# Tuning a helical minibinder against SarS

The target is SarS, a putative HTH-type transcriptional regulator from Staphylococcus aureus: MFDQIIKQFNLADQSESQMIPKDSKEFLNLMMYTMYFKNIIKKHLTLSFVEFTILAIITSQNKNIVLLKDLIETIHHKYPQTVRALNNLKKQGYLIKERSTEDERKILIHMNDAQQDHAEQLLAQVNQLLADKNHLHLVFE

The starting binder is a 66-residue miniprotein: QSLALELVRQSLRMKRAFRENPEFRRQADELKREYPGNPRVVRLADDFIRFFGNDDDDDDDEEESQ

Co-folded model of the target and the binder:
């Protein structure tokens, strides 16, 4: 049930765990942090946000196979943008994209051991950059 | 487990919320009116709306290199 794994990213959590802004200050902080996150990814990994999103989702599956159709439903981007981002990741060697031998309509996405390890290191690098307590102030600089 | 993965999850929930709840767009627009003399807040709100809102094009990865 590979589609069940992807659906954990689509789960609408309760408003408390979504951290939905209650006022203007919280909304400003959400915007600042989100844009900072996007800028960190572009600057340090040279990845678009869509590319990093795909990478993070596939990494979280721990080398299990992900169907392209399930990925598309999870990230809610237009199909051409998602496919372009996926192909860029494949070209850079981050993941494997292949057709199923049993059903050529299905496109399978996964990582081998080395790709998984590398992606986990990239996520750890991003975590370190995000842990810098000054990053919210840096968004306006 | 990781903060980066949690932020990705948050971003996906926000994209869904933007489609389903006009209140987020209204709040972002209201912030611009609340801070009209602060061009950084205005640009931030505009970038946020563009990033999540997808108003009239799908212009995400290449046009942001500015």
């Amino acid at each position: 049930m590979f589609d069940q794994i992807i659906k954990q990213f689509n789960l609408a959590d309760q408003s408390e765990s979504q951290m939905i802004p209650k006022d203007s200050k919280e909304f400003l902080n959400l915007m600042m942090y989100t844009m900072y996150f996007k800028n960190i990814i572009k600057k340090h990994l040279t990845l678009s946000f869509v590319e990093f999103t795909i990478l993070a989702i596939i990494t979280s599956q721990n080398k299990n196979i992900v169907l392209l159709k399930d990925l598309i439903e999870t990230i809610h981007h237009k199909y051409p943008q998602t496919v372009r981002a996926l192909n860029n990741l494949k070209k850079q060697g981050y993941l494997i994209k292949e057709r199923s031998t049993e059903d050529e309509r299905k496109i399978l996405i996964h990582m081998n051991d080395a790709q998984q390890d590398h992606a986990e290191q990239l996520l750890a690098q991003v975590n370190q950059l995000l842990a810098d307590k000054n990053h919210l102030h840096l968004v306006f600089e | 487990q990781s903060l980066a993965l949690e932020l990705v999850r948050q971003s996906l929930r926000m994209k869904r919320a933007f489609r389903e709840n006009p209140e987020f767009r209204r709040q972002a627009d209201e912030l611009k009116r609340e801070y009209p003399g602060n061009p950084r807040v205005v640009r931030l709100a505009d970038d946020f709306i563009r990033f999540f809102g997808n108003d009239d094009d799908d212009d995400d990865d290449e046009e942001e290199s500015q």

The site is mostly helical and largely hydrophobic. The binder's first helix runs along target residues Y33, F37, F49, F52, T53 and A56, reaching a polar loop at H76 and H77. Its second and third helices cover the target's F27, L28, M31, T34 and M35.

Every structure and binding outcome here is a computational prediction, not a measurement. Each design modifies the incumbent, the best binder so far, and is compared with it.

## Design 1: L7→F/E64→Q

Binder L7, in the first helix, rests against the target's Y33, F37 and L130, while E64, in the tail, has no lasting contact. Both substitutions together are predicted to be tolerated, without a gain, so the incumbent stays. F7 keeps Y33 and F37 but trades L130 for T34, perhaps an even exchange. Q64 remains unengaged.

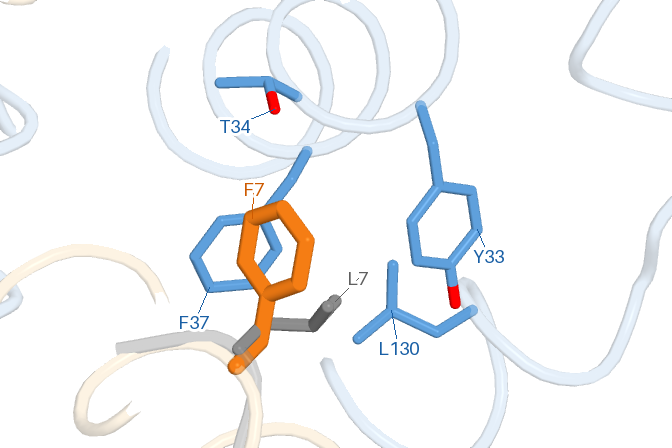
L7→F near target Y33, T34, F37 and L130, with the old side chain gray, the new one orange and target residues blue. Dashes in these pictures mark polar contacts in a single prediction; the text counts only contacts that most of the models share.

## Design 2: R13→L/F48→L

The binder's R13 forms a salt bridge with target D13, and its third-helix F48 lies on target F27, M31 and T34. Predicted affinity is essentially unchanged, and neither substitution is kept. The binder shifts, bringing L13 against the target's F2, I6 and E16, and L48 against M31 and M35. New packing may offset the lost salt bridge and aromatic ring.

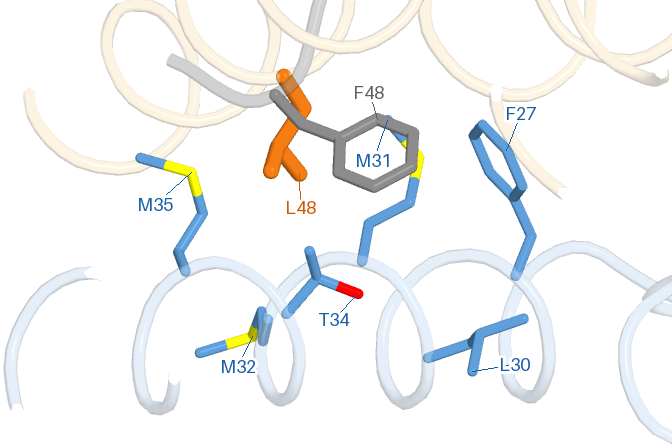
F48→L among target F27, L30, M31, M32, T34 and M35.

## Design 3: L7→F/D58→V

Binder L7 again gives up its place against target Y33, F37 and L130, this time alongside loop residue D58, which grazes target Q81. The predicted effect is neutral, leaving the incumbent in place. F7 makes the same trade as before, and V58 only brushes the target's K78, probably too lightly to matter.

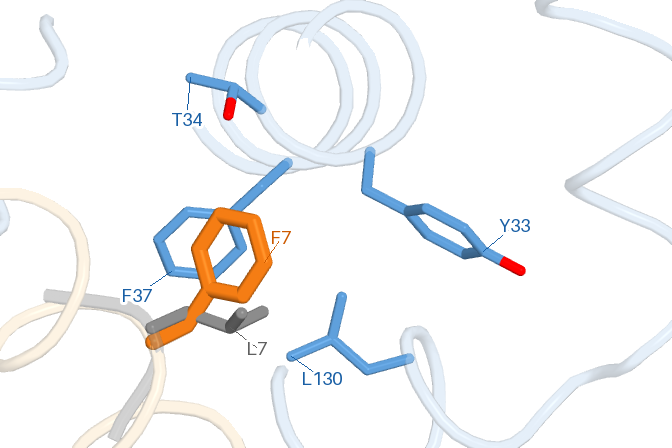
L7→F beside target Y33, T34, F37 and L130.

## Design 4: L5→V/V8→R

In the binder's first helix, L5 touches target A56 and S60, and V8 nestles among target F37, F52, T53 and A56. The pair is predicted to be severely damaging and is discarded. No reliable bound arrangement emerges, so there are no new contacts to read. Arginine is the likelier culprit, since it puts a long, charged chain into a mostly nonpolar pocket, but neither substitution is tested alone.

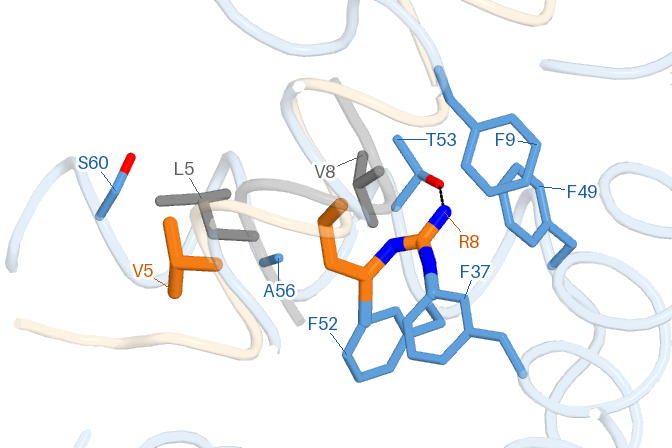
V8→R and L5→V with target F9, F37, F49, F52, T53, A56 and S60.

## Design 5: R19→E/F51→H

Binder R19, late in the first helix, hydrogen-bonds to target H76, and F51, in the third, leans on target K38 and F49. Predicted affinity increases, and this design becomes the incumbent.

E19 preserves the bond to H76, while H51 keeps both neighbors and adds the target's M35. Glutamate may suit a loop containing histidines and K78 better than arginine does, and a polar ring may be more comfortable beside K38. Either could account for the gain.

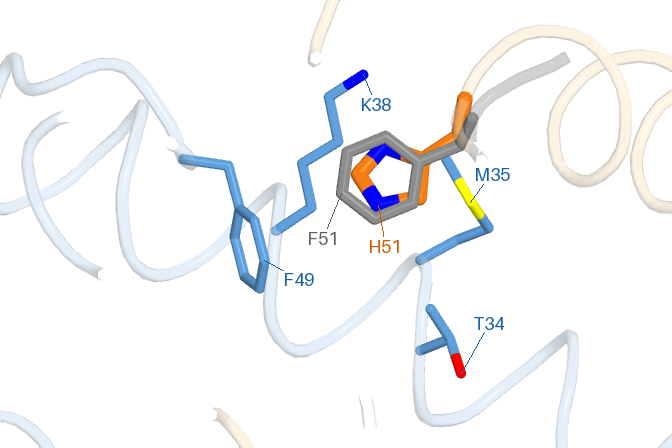
F51→H near target T34, M35, K38 and F49.

## Design 6: D55→G

D55, in the loop after the binder's third helix, rests on and hydrogen-bonds to target Q81. Removing its side chain makes little predicted difference, and the incumbent retains aspartate. G55 has no persistent contact, suggesting that the bond is worth little, as is common when water can take a partner's place.

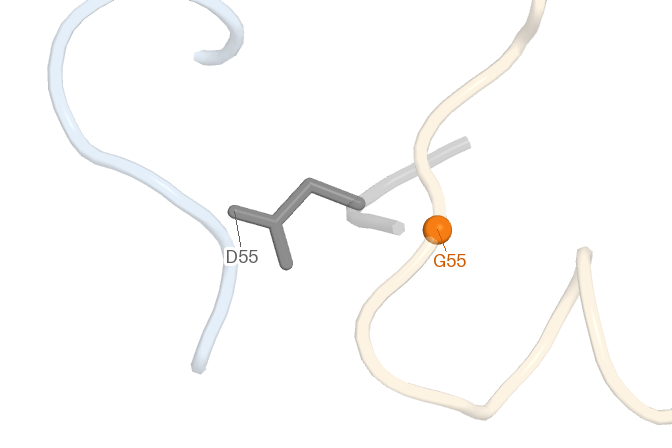
D55→G, with the old binder laid onto the new pose and no target residue near enough to draw.

## Design 7: L3→S/L7→K

Both binder leucines touch target L130, and L7 also meets Y33 and F37. These polar replacements are predicted to be tolerated, though they do not displace the incumbent. S3 just reaches the target's N127, while K7 still lies along F37 and L130. Lysine's hydrocarbon stem can plausibly stand in for leucine while its charge points toward water.

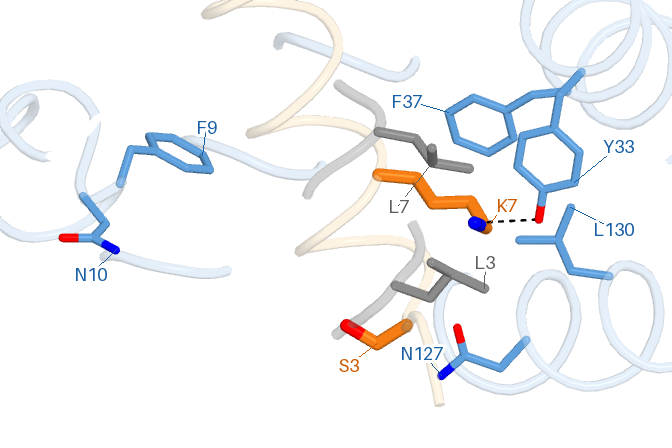
L7→K and L3→S with target F9, N10, Y33, F37, N127 and L130.

## Design 8: F24→G/L31→V

In the binder's second helix, F24 sits on target P21, and L31 on target S24, L28 and M31. The predicted effect is negative, so the pair is dropped. G24 makes only glancing contact with the target's I20 and F27, while V31 meets S24, F27 and M31. Glycine removes a large ring and tends to destabilize helices, making it the more likely cause.

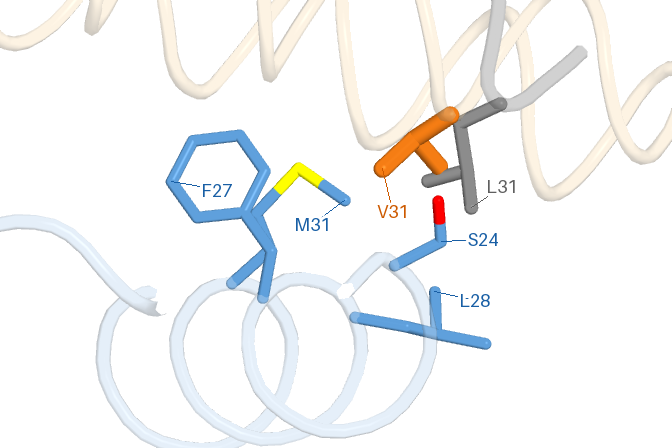
L31→V against target S24, F27, L28 and M31.

## Design 9: L7→M/L31→V

The same valine substitution, at the binder position touching target S24, L28 and M31, now accompanies a change to L7, the neighbor of target Y33, F37 and L130. This combination is predicted to be advantageous and takes over as the incumbent.

The pose shifts. M7 holds the target's Y33 and F37, and V31 adds F27 to leucine's former partners. A flexible methionine and a shorter valine may let the helices settle more comfortably. The credit is shared, though the result strengthens the suspicion that glycine hurt design 8.

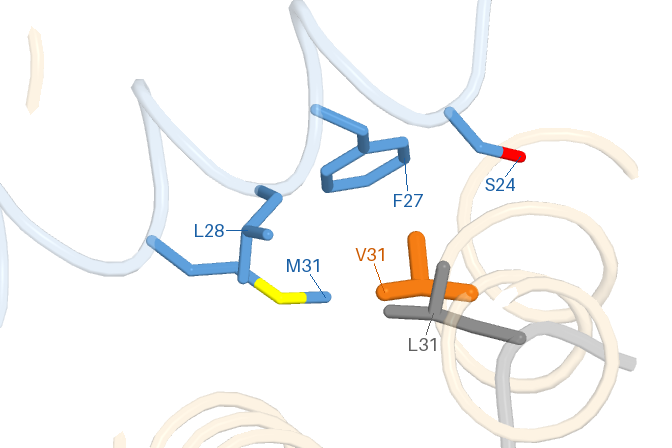
L31→V with target S24, F27, L28 and M31.

## Design 10: L5→F

Binder L5 now touches only target A56. With phenylalanine there, predicted affinity holds level, and the incumbent stands. F5 spreads across the target's F9, A56, S60 and L123. There is evidently room for a ring, but the contacts do not explain why filling it brings no benefit.

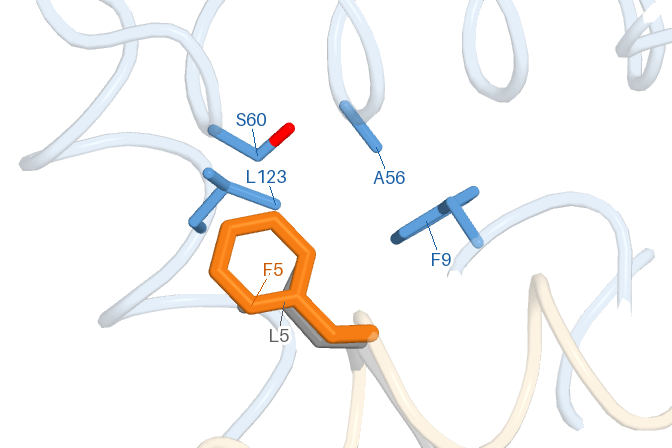
L5→F among target F9, A56, S60 and L123.

## Design 11: M14→I

M14, in the binder's first helix, reaches target M19, L30 and T34. Predicted affinity increases sharply, making this the new incumbent.

I14 keeps L30 and T34 and lets go of M19. Elsewhere, binder F24 moves from target I20 onto L30, and binder E34 regains a hydrogen bond to target S24. Isoleucine is more compact and less flexible than methionine, so it may pay less to freeze in place and allow closer packing nearby. Here the gain belongs to a single substitution.

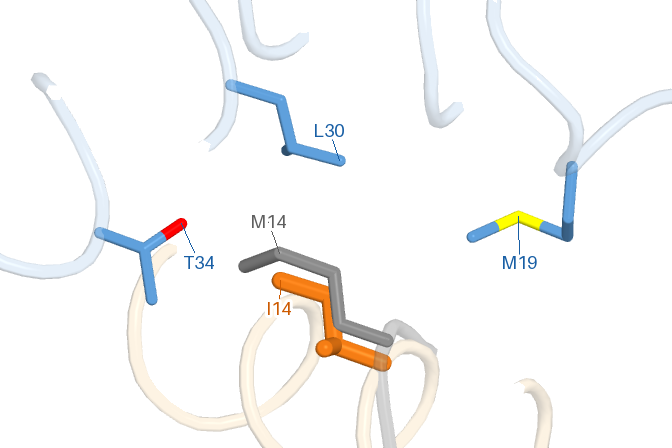
M14→I beside target M19, L30 and T34.

## Design 12: M7→P/V31→L

In the incumbent, binder M7 contacts target F2 and F37, and V31 contacts target S24, F27, L28 and M31. The predicted effect is strongly negative, and both substitutions are rejected.

P7 touches the target's F37 and L130, L31 has the same partners as valine, and binder L3 loses target L130. Proline cannot donate a backbone hydrogen bond and probably distorts the first helix. Undoing the valine may also contribute.

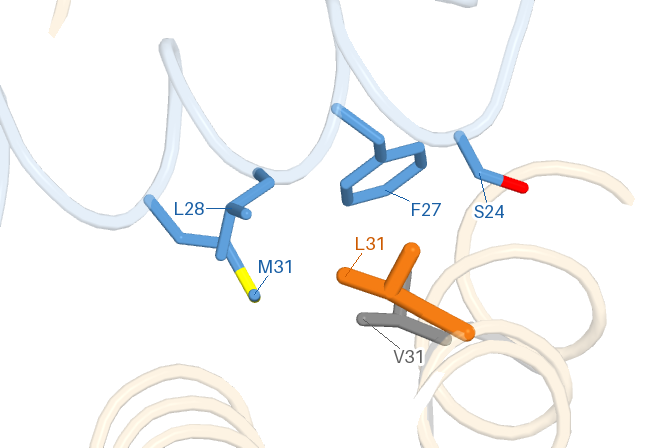
V31→L near target S24, F27, L28 and M31.

## Design 13: L12→F/D58→K

Binder L12 rests on target I75, and D58 now forms a salt bridge with target K38. Predicted affinity stays about where it was, so neither change carries forward. F12 extends to the target's T53 and I57 while keeping I75, and K58 has no stable partner. Extra packing might cancel the lost salt bridge, or both might matter little.

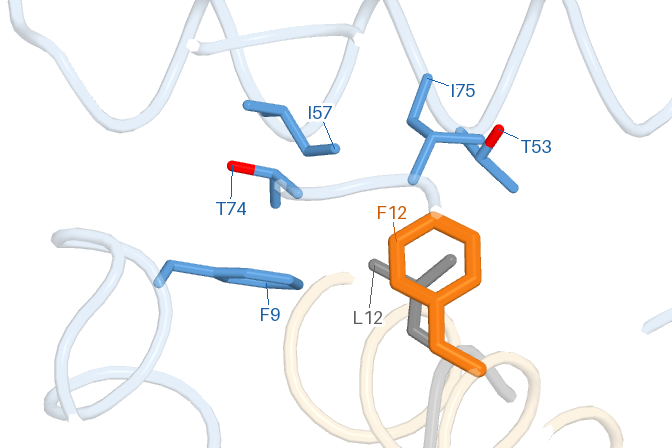
L12→F with target F9, T53, I57, T74 and I75.

## Design 14: E20→Q/D47→E

E20, at the end of the binder's first helix, sits near the like-charged target E16, while third-helix D47 skims target M35. The pair is predicted to be tolerated but no better, and the incumbent remains. Q20 makes no regular contact, and E47 still skims M35. Any repulsion relieved may be weak, or offset by the loss of binder D58's salt bridge to target K38.

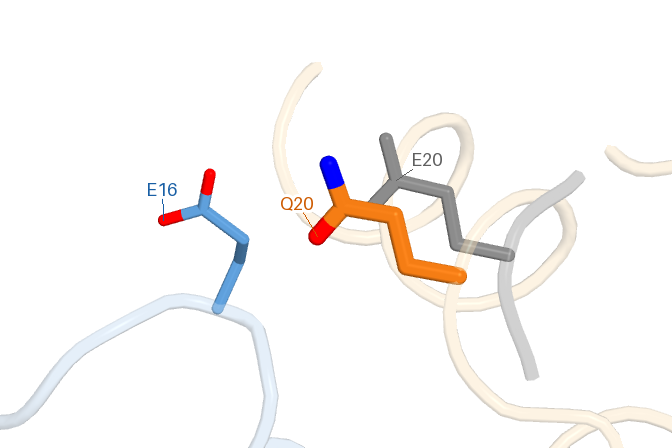
E20→Q near target E16.

## Design 15: I14→M/D47→K

Binder I14 sits against target L30 and T34, and D47 is at the fringe of target M35. Predicted affinity decreases, so the incumbent keeps both residues.

M14 reaches the target's M19 again, and binder F24 slips from target L30 back to I20. K47 only grazes target M35 and E141. This mirrors design 11 and points to methionine, although the charge reversal could play a part.

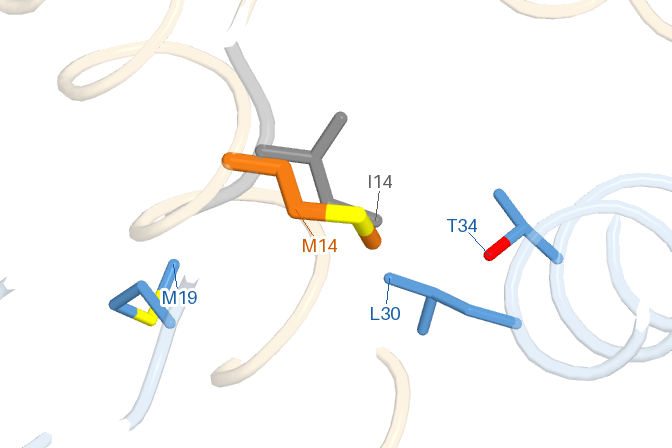
I14→M against target M19, L30 and T34.

## Design 16: A28→V/R40→Y

Second-helix A28 touches target F27. Binder R40, in the third helix, lies on target F140 and hydrogen-bonds to the backbone of F140 and E141. Replacing them is predicted to be damaging, and the design is set aside.

Y40 loses those bonds and scarcely meets the target's M32 and F140. V28 still touches F27, but binder F48 no longer does. Lost arginine bonds, crowding by valine, or both could be responsible.

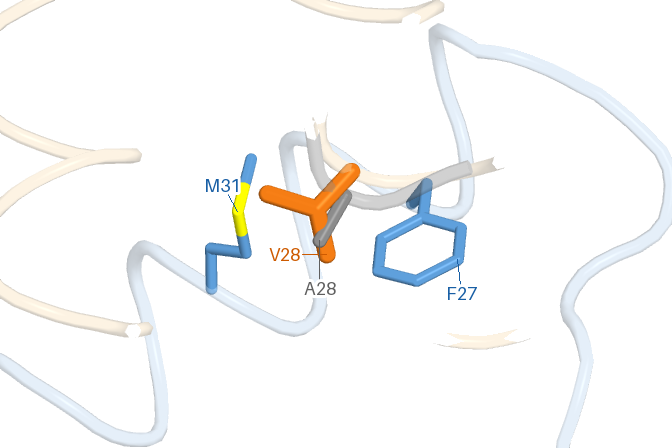
A28→V beside target F27 and M31.

## Design 17: F48→I

Binder F48 spans target F27, M31, T34 and M35. With isoleucine in its place, predicted affinity decreases steeply, and the incumbent is retained.

I48 holds only F27 and M31, and binder V31 and L44 both lose target M31, as though the whole patch has loosened. Size alone may not explain this, since leucine is tolerated in design 2, albeit with another substitution and a shifted pose. Isoleucine's branching next to the backbone may fit poorly here.

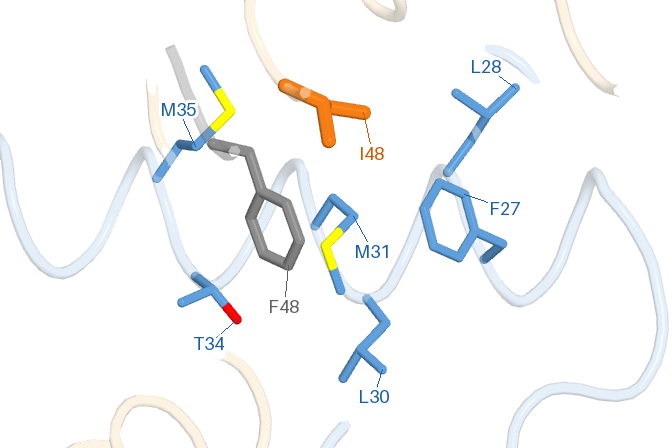
F48→I among target F27, L28, L30, M31, T34 and M35.

## What SarS wants from a binder

The best design overall is design 11, carrying L7→M/M14→I/R19→E/L31→V/F51→H. Its interface is modelled with confidence, and its predicted affinity is far above that of the starting binder.

Its sequence is: QSLALEMVRQSLRIKRAFEENPEFRRQADEVKREYPGNPRVVRLADDFIRHFGNDDDDDDDEEESQ

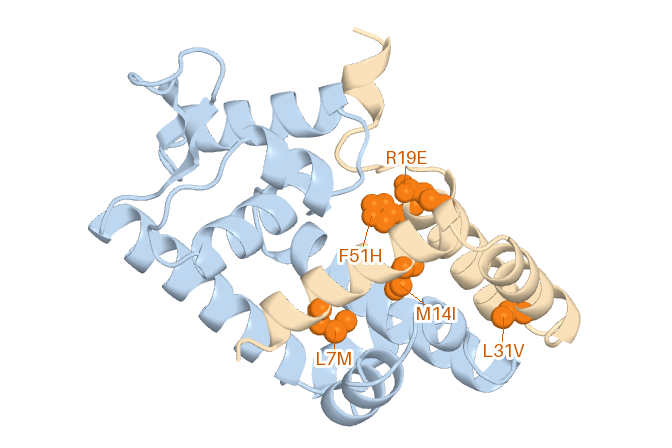
The final complex, with the target pale blue, the binder pale orange and side chains that differ from the start as orange spheres.

The predictions favor hydrophobic side chains of the right shape over simply larger ones. The clearest preferences are isoleucine at binder position 14, against target L30 and T34, and phenylalanine rather than isoleucine at 48, across target F27, M31, T34 and M35. Paired substitutions also support keeping a small nonpolar V8 in the pocket by target F37 and F52, and F24 and V31 around target F27.

At the polar margins, the favored binder has E19 bonded to target H76, H51 beside target K38, and R40 holding the target's C-terminal backbone, though none is tested alone. Binder position 7 is permissive, with methionine in the best design. Bigger rings at 5 and 12 bring no predicted gain, and changes at 55 and 58 appear to matter little.

Beyond methionine at 14 and isoleucine at 48, the predictions caution against a bulky charged residue at binder position 8, proline at 7, glycine at 24, and the combination of valine at 28 with tyrosine at 40.